# Nanobody variants against a Deinococcus glyoxalase-superfamily protein

The target is a glyoxalase/bleomycin resistance protein/dioxygenase superfamily protein from Deinococcus.

Target sequence: MNPPSELRLVLAASDFDAAVRLFRDGLGLHVVEGWNDPNGRGLVLDVGRATLELLDTPQARRIDAVESPGIASGPVRVALNVDDVEGVAARLAAHGATPLAPPVDTPWGHHNQRLVTPDDLHVTLFHPEVVLP

Starting nanobody, numbered sequentially rather than by an antibody scheme: QLQLVESGGGLVQPGGSLRLSCEASGFLLRFFDMGWYRQAPGKQRELVAFISTGGSTKYADSVKGRFTISRDNAKNTVYLQMNSLRPEDTAIYYCAKRSLGPSPTTPEELYYWGKGTPVTVSS

A model of the two together, with the target as the first chain:
Amino acid sequence: MNPPSELRLVLAASDFDAAVRLFRDGLGLHVVEGWNDPNGRGLVLDVGRATLELLDTPQARRIDAVESPGIASGPVRVALNVDDVEGVAARLAAHGATPLAPPVDTPWGHHNQRLVTPDDLHVTLFHPEVVLP
Amino acid sequence: QLQLVESGGGLVQPGGSLRLSCEASGFLLRFFDMGWYRQAPGKQRELVAFISTGGSTKYADSVKGRFTISRDNAKNTVYLQMNSLRPEDTAIYYCAKRSLGPSPTTPEELYYWGKGTPVTVSS
Repeated sequence: MNPPSELRLVLAASDFDAAVRLFRDGLGLHVVEGWNDPNGRGLVLDVGRATLELLDTPQARRIDAVESPGIASGPVRVALNVDDVEGVAARLAAHGATPLAPPVDTPWGHHNQRLVTPDDLHVTLFHPEVVLP
Repeated sequence: QLQLVESGGGLVQPGGSLRLSCEASGFLLRFFDMGWYRQAPGKQRELVAFISTGGSTKYADSVKGRFTISRDNAKNTVYLQMNSLRPEDTAIYYCAKRSLGPSPTTPEELYYWGKGTPVTVSS
């Protein structure tokens, strides 16, 4: 089983603009991509060996509703790009994580499963899927 | 500022080969899933090949074993090697960049599209 190909640290910020000033401007980080649409705002920053994804509250809650209906993450979540979502989820569960919902195919074209660790950290396992127009 | 420029298309005989290139500017390719799509006259645009940031690939059934997608992040370029070409491969081929986030609400909004490069397979 291959290790994750991407670590994405996801921060749900109650004050999105302040978070952008803190991380993007405070650390001088390169913007990989950003968006602002009816579902909310997001910004992905290059932190070298990982990415930092900033979300405003509406977008964070929207993603929770897709990945773990009825269960909101705290402000920090870890997302891991893996080849085998179900297989990795099963191994994490054997080592103490709890699946919060079955795997889901998201509107943004990923196959995802949300788990929580014993320390109440939410983990999203994701694998990109092809989205046909 | 953001651009995808396809090249390498043209006229080729059945059984021939072409290599398409897609050079990206305005963003770092290494962060994005990328794909090749095609559209024949009077038909819907369809997936040809897809490559994730981690290098995982997916292909339309009609091209498996004949086409290979690859990426060279250092050159900011995605390639499509097309072998054993058939008349039904005739189409305009589009390079596509996939959005990183969950923000788009329709499939069309998930992708940024190049202008396309025509491929004609004809004797």

Every structure and shift in binding described here is predicted, not measured.

## Side chains across the binding loops

What does phenylalanine in place of Leu100 do in the binder's CDR3 loop?

Result: Computed binding stays about level, so the starting design remains the current lead. Neither design is placed reliably on the target, leaving the ring's contacts unknown.

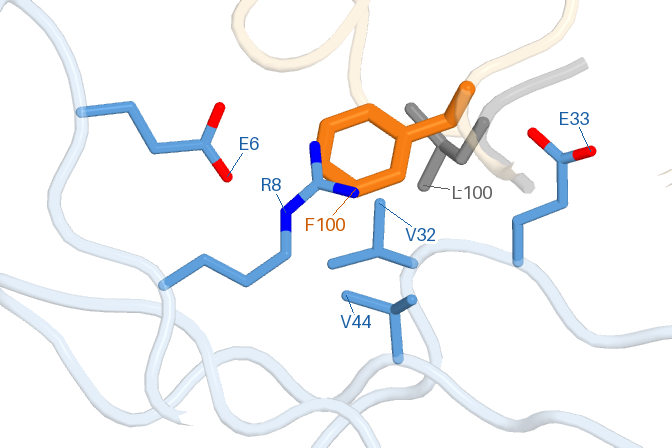
Phenylalanine (new, orange) in place of Leu100 (old, gray), with target Val32, Glu33 and Val44 (blue). These views use one predicted model apiece and draw its polar contacts as dashes; the discussion ignores those that don't recur across predictions.

How about tyrosine in place of the binder's Leu100?

Result: The modelled interaction is essentially unchanged, and leucine stays. Placement is again uncertain, and neither aromatic side chain shows an advantage.

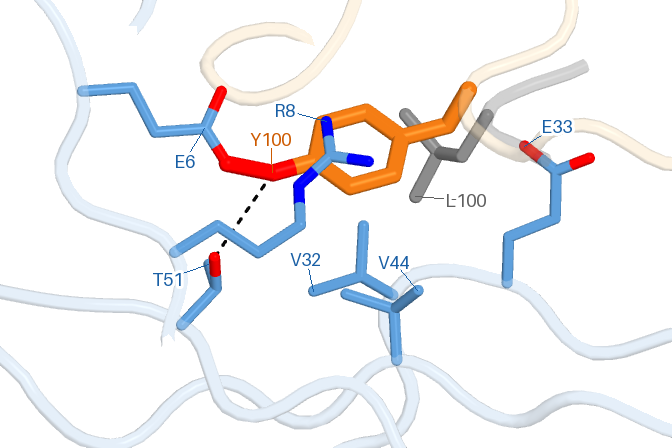
Tyrosine in place of Leu100, with target Val32, Glu33 and Val44.

What happens with threonine in place of Phe31, in CDR1?

Result: This candidate underperforms in silico and is dropped. Losing a large nonpolar surface may matter, but there is no dependable structure to check.

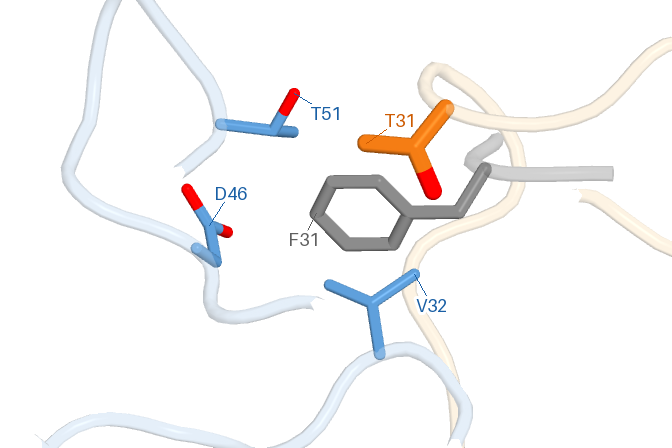
Threonine in place of Phe31, with target Val32, Asp46 and Thr51.

How does tyrosine in place of Lys58, in CDR2, fare?

Result: Computed binding holds roughly steady, and lysine stays. Trading a charge for a ring leaves the binder's position unresolved.

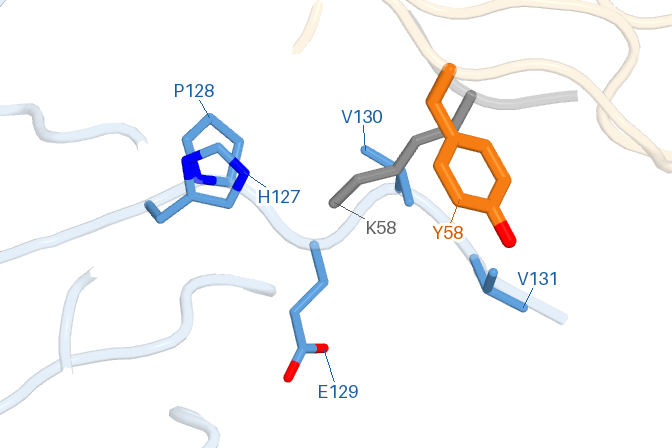
Tyrosine in place of Lys58, with target His127 through Val131.

What about asparagine in place of Pro102, in CDR3?

Result: The candidate performs much like the current lead in silico and is not kept. No contacts can be trusted for either the rigid proline or its polar replacement.

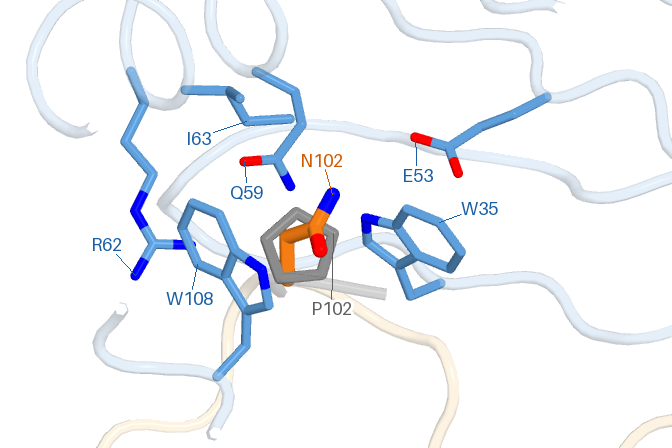
Asparagine in place of Pro102, with target Trp35, Ile63 and Trp108.

What follows from arginine in place of Phe32, in CDR1?

Result: The modelled interaction gets weaker, so phenylalanine stays. A charge may suit this spot less than a nonpolar ring, though both complexes are too uncertain to tell.

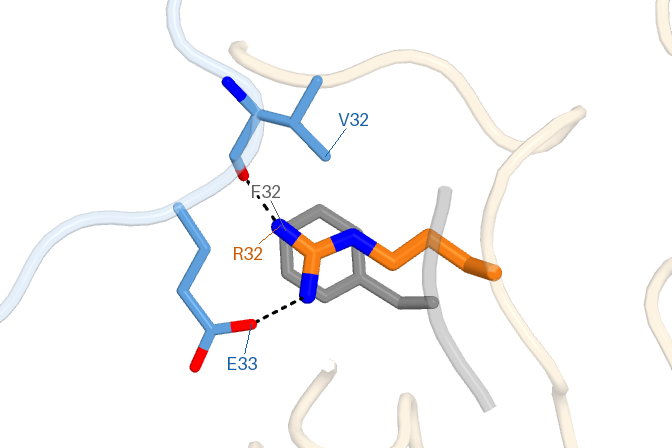
Arginine in place of Phe32, with target Val32 and Glu33.

## The middle of CDR3 and neighbouring loops

What does asparagine in place of Ser103 do in CDR3?

Result: Computed binding goes up, and this becomes the current lead. The previously unsettled binder now takes a credible position, with Asn103 resting against target Asp37 and hydrogen-bonding to target Asp37, Gln59 and Arg62. An amide both donates and accepts hydrogen bonds, which plausibly suits this mixed polar patch.

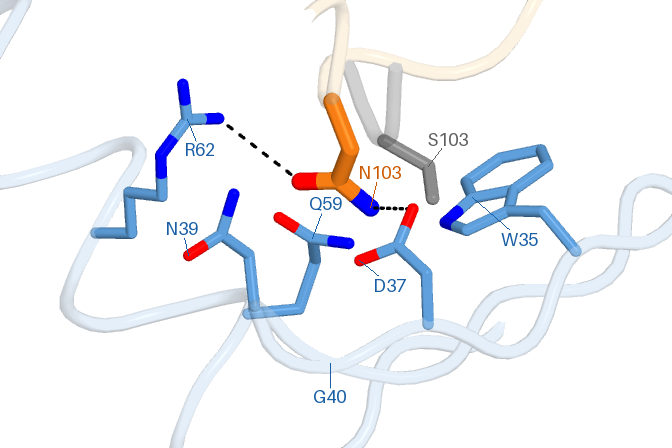
Asparagine in place of Ser103, with target Asp37, Gln59 and Arg62.

What if CDR3 takes serine in place of Gly101 and serine in place of Asn103?

Result: The candidate outperforms the current lead in silico and replaces it. Gly101 only grazes target Glu33, Trp35 and Trp108, whereas Ser101 lies against Trp35 and hydrogen-bonds to target Asp37. Ser103 retains the Asp37 contact but loses the bonds to target Gln59 and Arg62. Ser101 is now the only difference from the start, so it accounts for the predicted gain over that design.

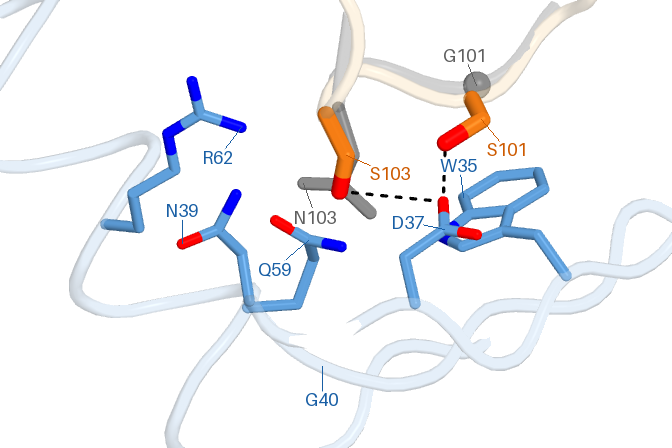
Serines in place of Gly101 and Asn103, with target Trp35, Asp37, Gln59 and Arg62.

How do asparagine in place of Phe32 (CDR1) and phenylalanine in place of Pro102 (CDR3) fare together?

Result: Computed binding goes down sharply, and neither is kept. In the current lead, Phe32 covers target Val32 and Glu33, while Pro102 nestles against target Trp35, Gln59 and Trp108, its backbone hydrogen-bonded to target Arg62. The candidate has no trustworthy placement. Lost packing or an altered loop shape could be responsible, and the changes cannot be separated.

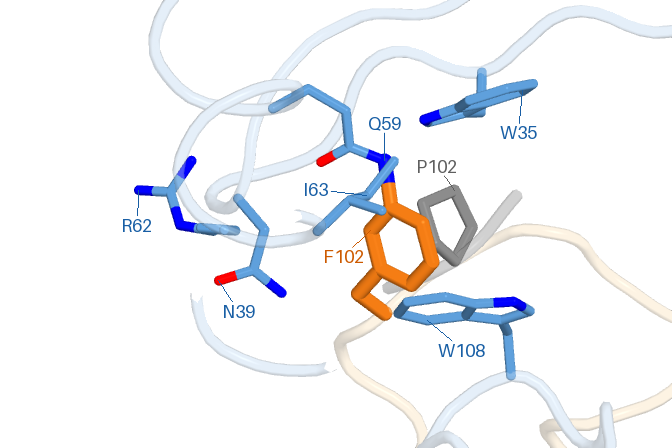
Phenylalanine in place of Pro102, with target Trp35, Gln59, Arg62 and Trp108.

What comes of threonine in place of Ser52 (CDR2) with asparagine in place of Ser103 (CDR3)?

Result: The modelled interaction gets stronger, and both changes carry forward. Ser52 has no consistent partner, but Thr52, with its extra methyl group, meets target Pro128. Asn103 keeps target Asp37, regains the bonds to Gln59 and Arg62, and touches Asn39. Binder Tyr111 also gains contact with target Val131. Either change, or both, may supply the benefit.

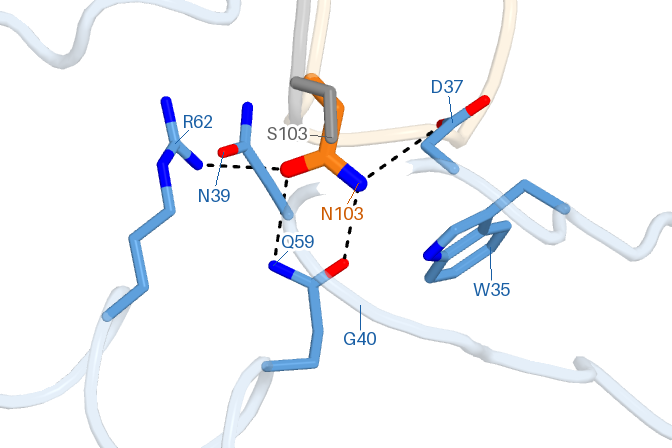
Asparagine in place of Ser103, with target Asp37, Asn39, Gln59 and Arg62.

What happens with tryptophan in place of Ser101, in CDR3?

Result: This candidate is expected to be a stronger binder and becomes the current lead. In the preceding lead, Ser101 only rests on target Trp35. Trp101 spans target Trp35 and Asp37 and hydrogen-bonds to the latter, so a broad ring bearing a donor seems to fit. Elsewhere, binder Tyr37 gains a bond to the backbone of target Leu132, and other CDR3 packing shifts.

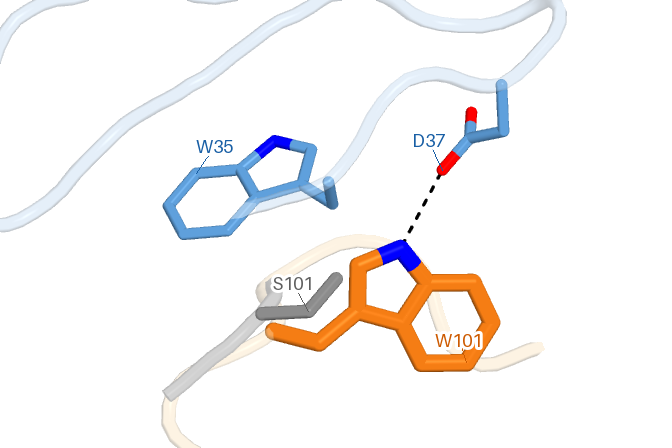
Tryptophan in place of Ser101, with target Trp35 and Asp37.

## CDR3 and its surrounding contacts

What about tryptophan in place of Asp33 (CDR1) with tyrosine in place of Thr53 (CDR2)?

Result: The modelled interaction gets much weaker, and both are dropped. Binder position 33 touches target Pro128 either way, and Tyr53 hydrogen-bonds to target Glu6 and Asn81, which Thr53 scarcely reaches. However, binder Tyr37 loses its bond to target Leu132, and binder Phe50 and Thr52 leave target Glu129 and Pro128, respectively. Despite some gains elsewhere, the added bulk may disturb the fit along the target's C-terminal stretch.

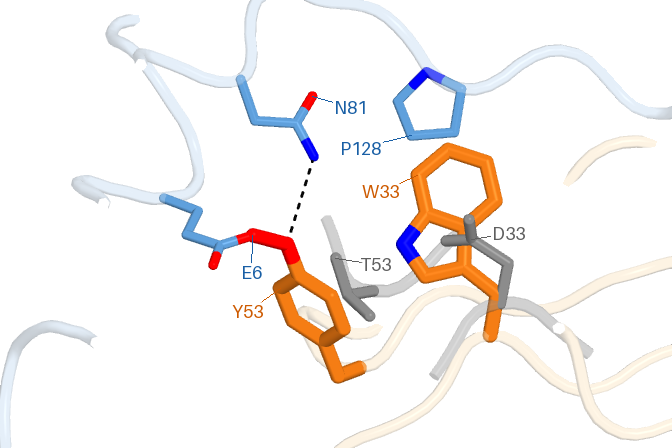
Tryptophan in place of Asp33 and tyrosine in place of Thr53, with target Glu6, Asn81 and Pro128.

How does CDR3 respond to asparagine in place of Trp101 and alanine in place of Pro104?

Result: Computed binding goes down, so the current lead stands. Asn101 still touches target Trp35 and bonds to Asp37, and its backbone adds a bond to target Glu33, but tryptophan's packing against Asp37 is gone. Ala104 only brushes target Pro107 and Trp108, where proline sits closely. Reduced packing at either position could explain the decline.

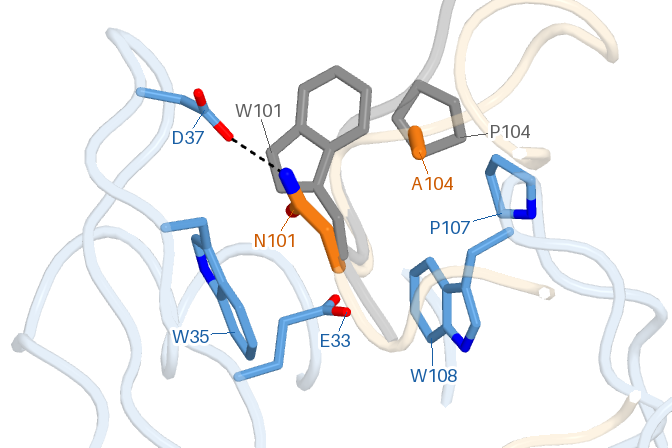
Asparagine in place of Trp101 and alanine in place of Pro104, with target Trp35, Asp37, Pro107 and Trp108.

What do tyrosine in place of Arg30 (CDR1) and valine in place of Tyr111 (CDR3) do?

Result: The candidate is expected to be a far weaker binder and is set aside. Arg30 forms a salt bridge with target Asp46, while uncharged Tyr30 finds no lasting partner. Tyr111 covers target Val131 and Leu132, but the smaller valine reaches only Leu132. Both losses may contribute.

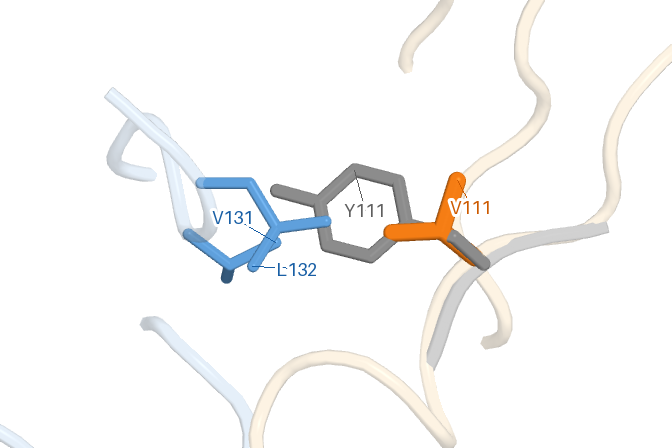
Valine in place of Tyr111, with target Val131 and Leu132.

What follows from tryptophan in place of Phe50 (CDR2) and glutamine in place of Trp101 (CDR3)?

Result: The pair underperforms in silico and is not kept. Phe50 contacts target Glu129 and Val130, but Trp50 retains only Val130. Gln101 stays on target Trp35 and loses Asp37. Binder Thr52 and Lys58 also lose packing, and new contacts elsewhere in CDR3 apparently fail to compensate.

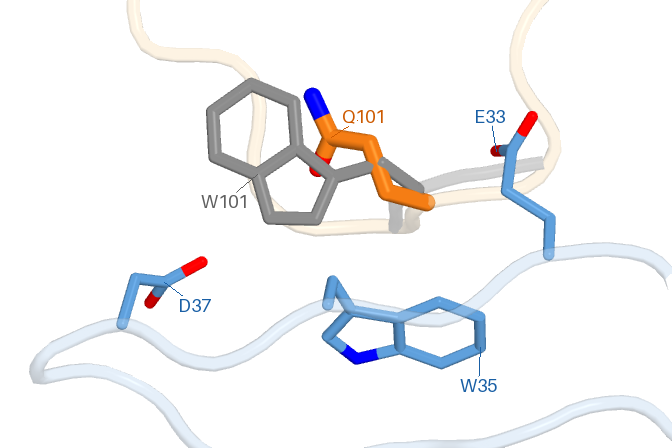
Glutamine in place of Trp101, with target Glu33, Trp35 and Asp37.

What does proline in place of Ser99 do in CDR3?

Result: Computed binding goes down steeply, and serine stays. Ser99 hydrogen-bonds to target Glu33, which proline hardly contacts. Binder Trp101 also gives up packing against target Asp37 and meets target Gln59 and Ile63. Proline lacks a hydrogen-bond donor and restricts the backbone, so it probably both removes an anchor and reshapes the loop.

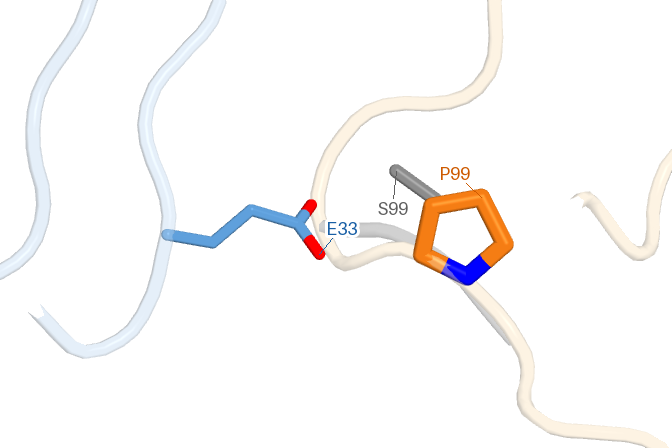
Proline in place of Ser99, with target Glu33.

## The whole interface

The best design in this series carries threonine in place of Ser52, tryptophan in place of Gly101 and asparagine in place of Ser103. It is expected to be a far stronger binder than the start, and its interface is modelled with confidence.

Its sequence: QLQLVESGGGLVQPGGSLRLSCEASGFLLRFFDMGWYRQAPGKQRELVAFITTGGSTKYADSVKGRFTISRDNAKNTVYLQMNSLRPEDTAIYYCAKRSLWPNPTTPEELYYWGKGTPVTVSS

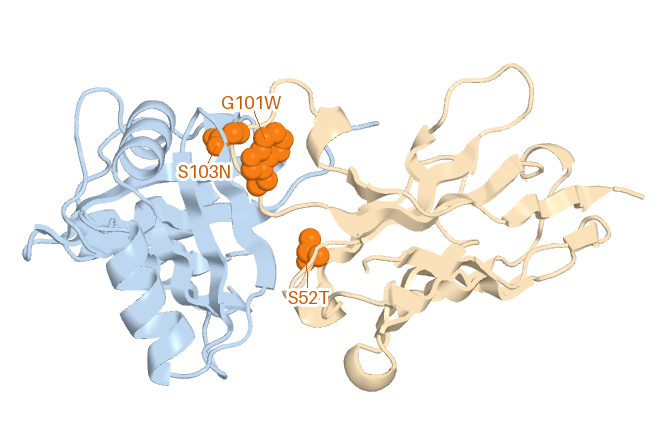
The whole complex, with the target pale blue, the binder pale orange and side chains differing from the start as orange spheres.

## What this target wants from a binder

The predictions favor a CDR3 that combines packing with hydrogen bonds along target Glu33, Trp35 and Asp37: a small donor at binder position 99, tryptophan at 101 and an amide at 103. Binder prolines 102 and 104 supply compact rings against target Trp108.

In CDR1, they favor aromatic residues at 31 and 32 against target Val32, and probably a positive charge at 30 facing target Asp46. The target's C-terminal stretch, from Pro128 onward, rests on the rings of binder Tyr37, Phe50 and Tyr111 and on the small Thr52.

The predictions argue against proline at binder position 99, threonine at 31 and arginine at 32. Paired changes also caution against large rings at both 33 and 53, or giving up Arg30 and Tyr111 together. New hydrogen bonds appear to be a poor trade when established contacts are displaced.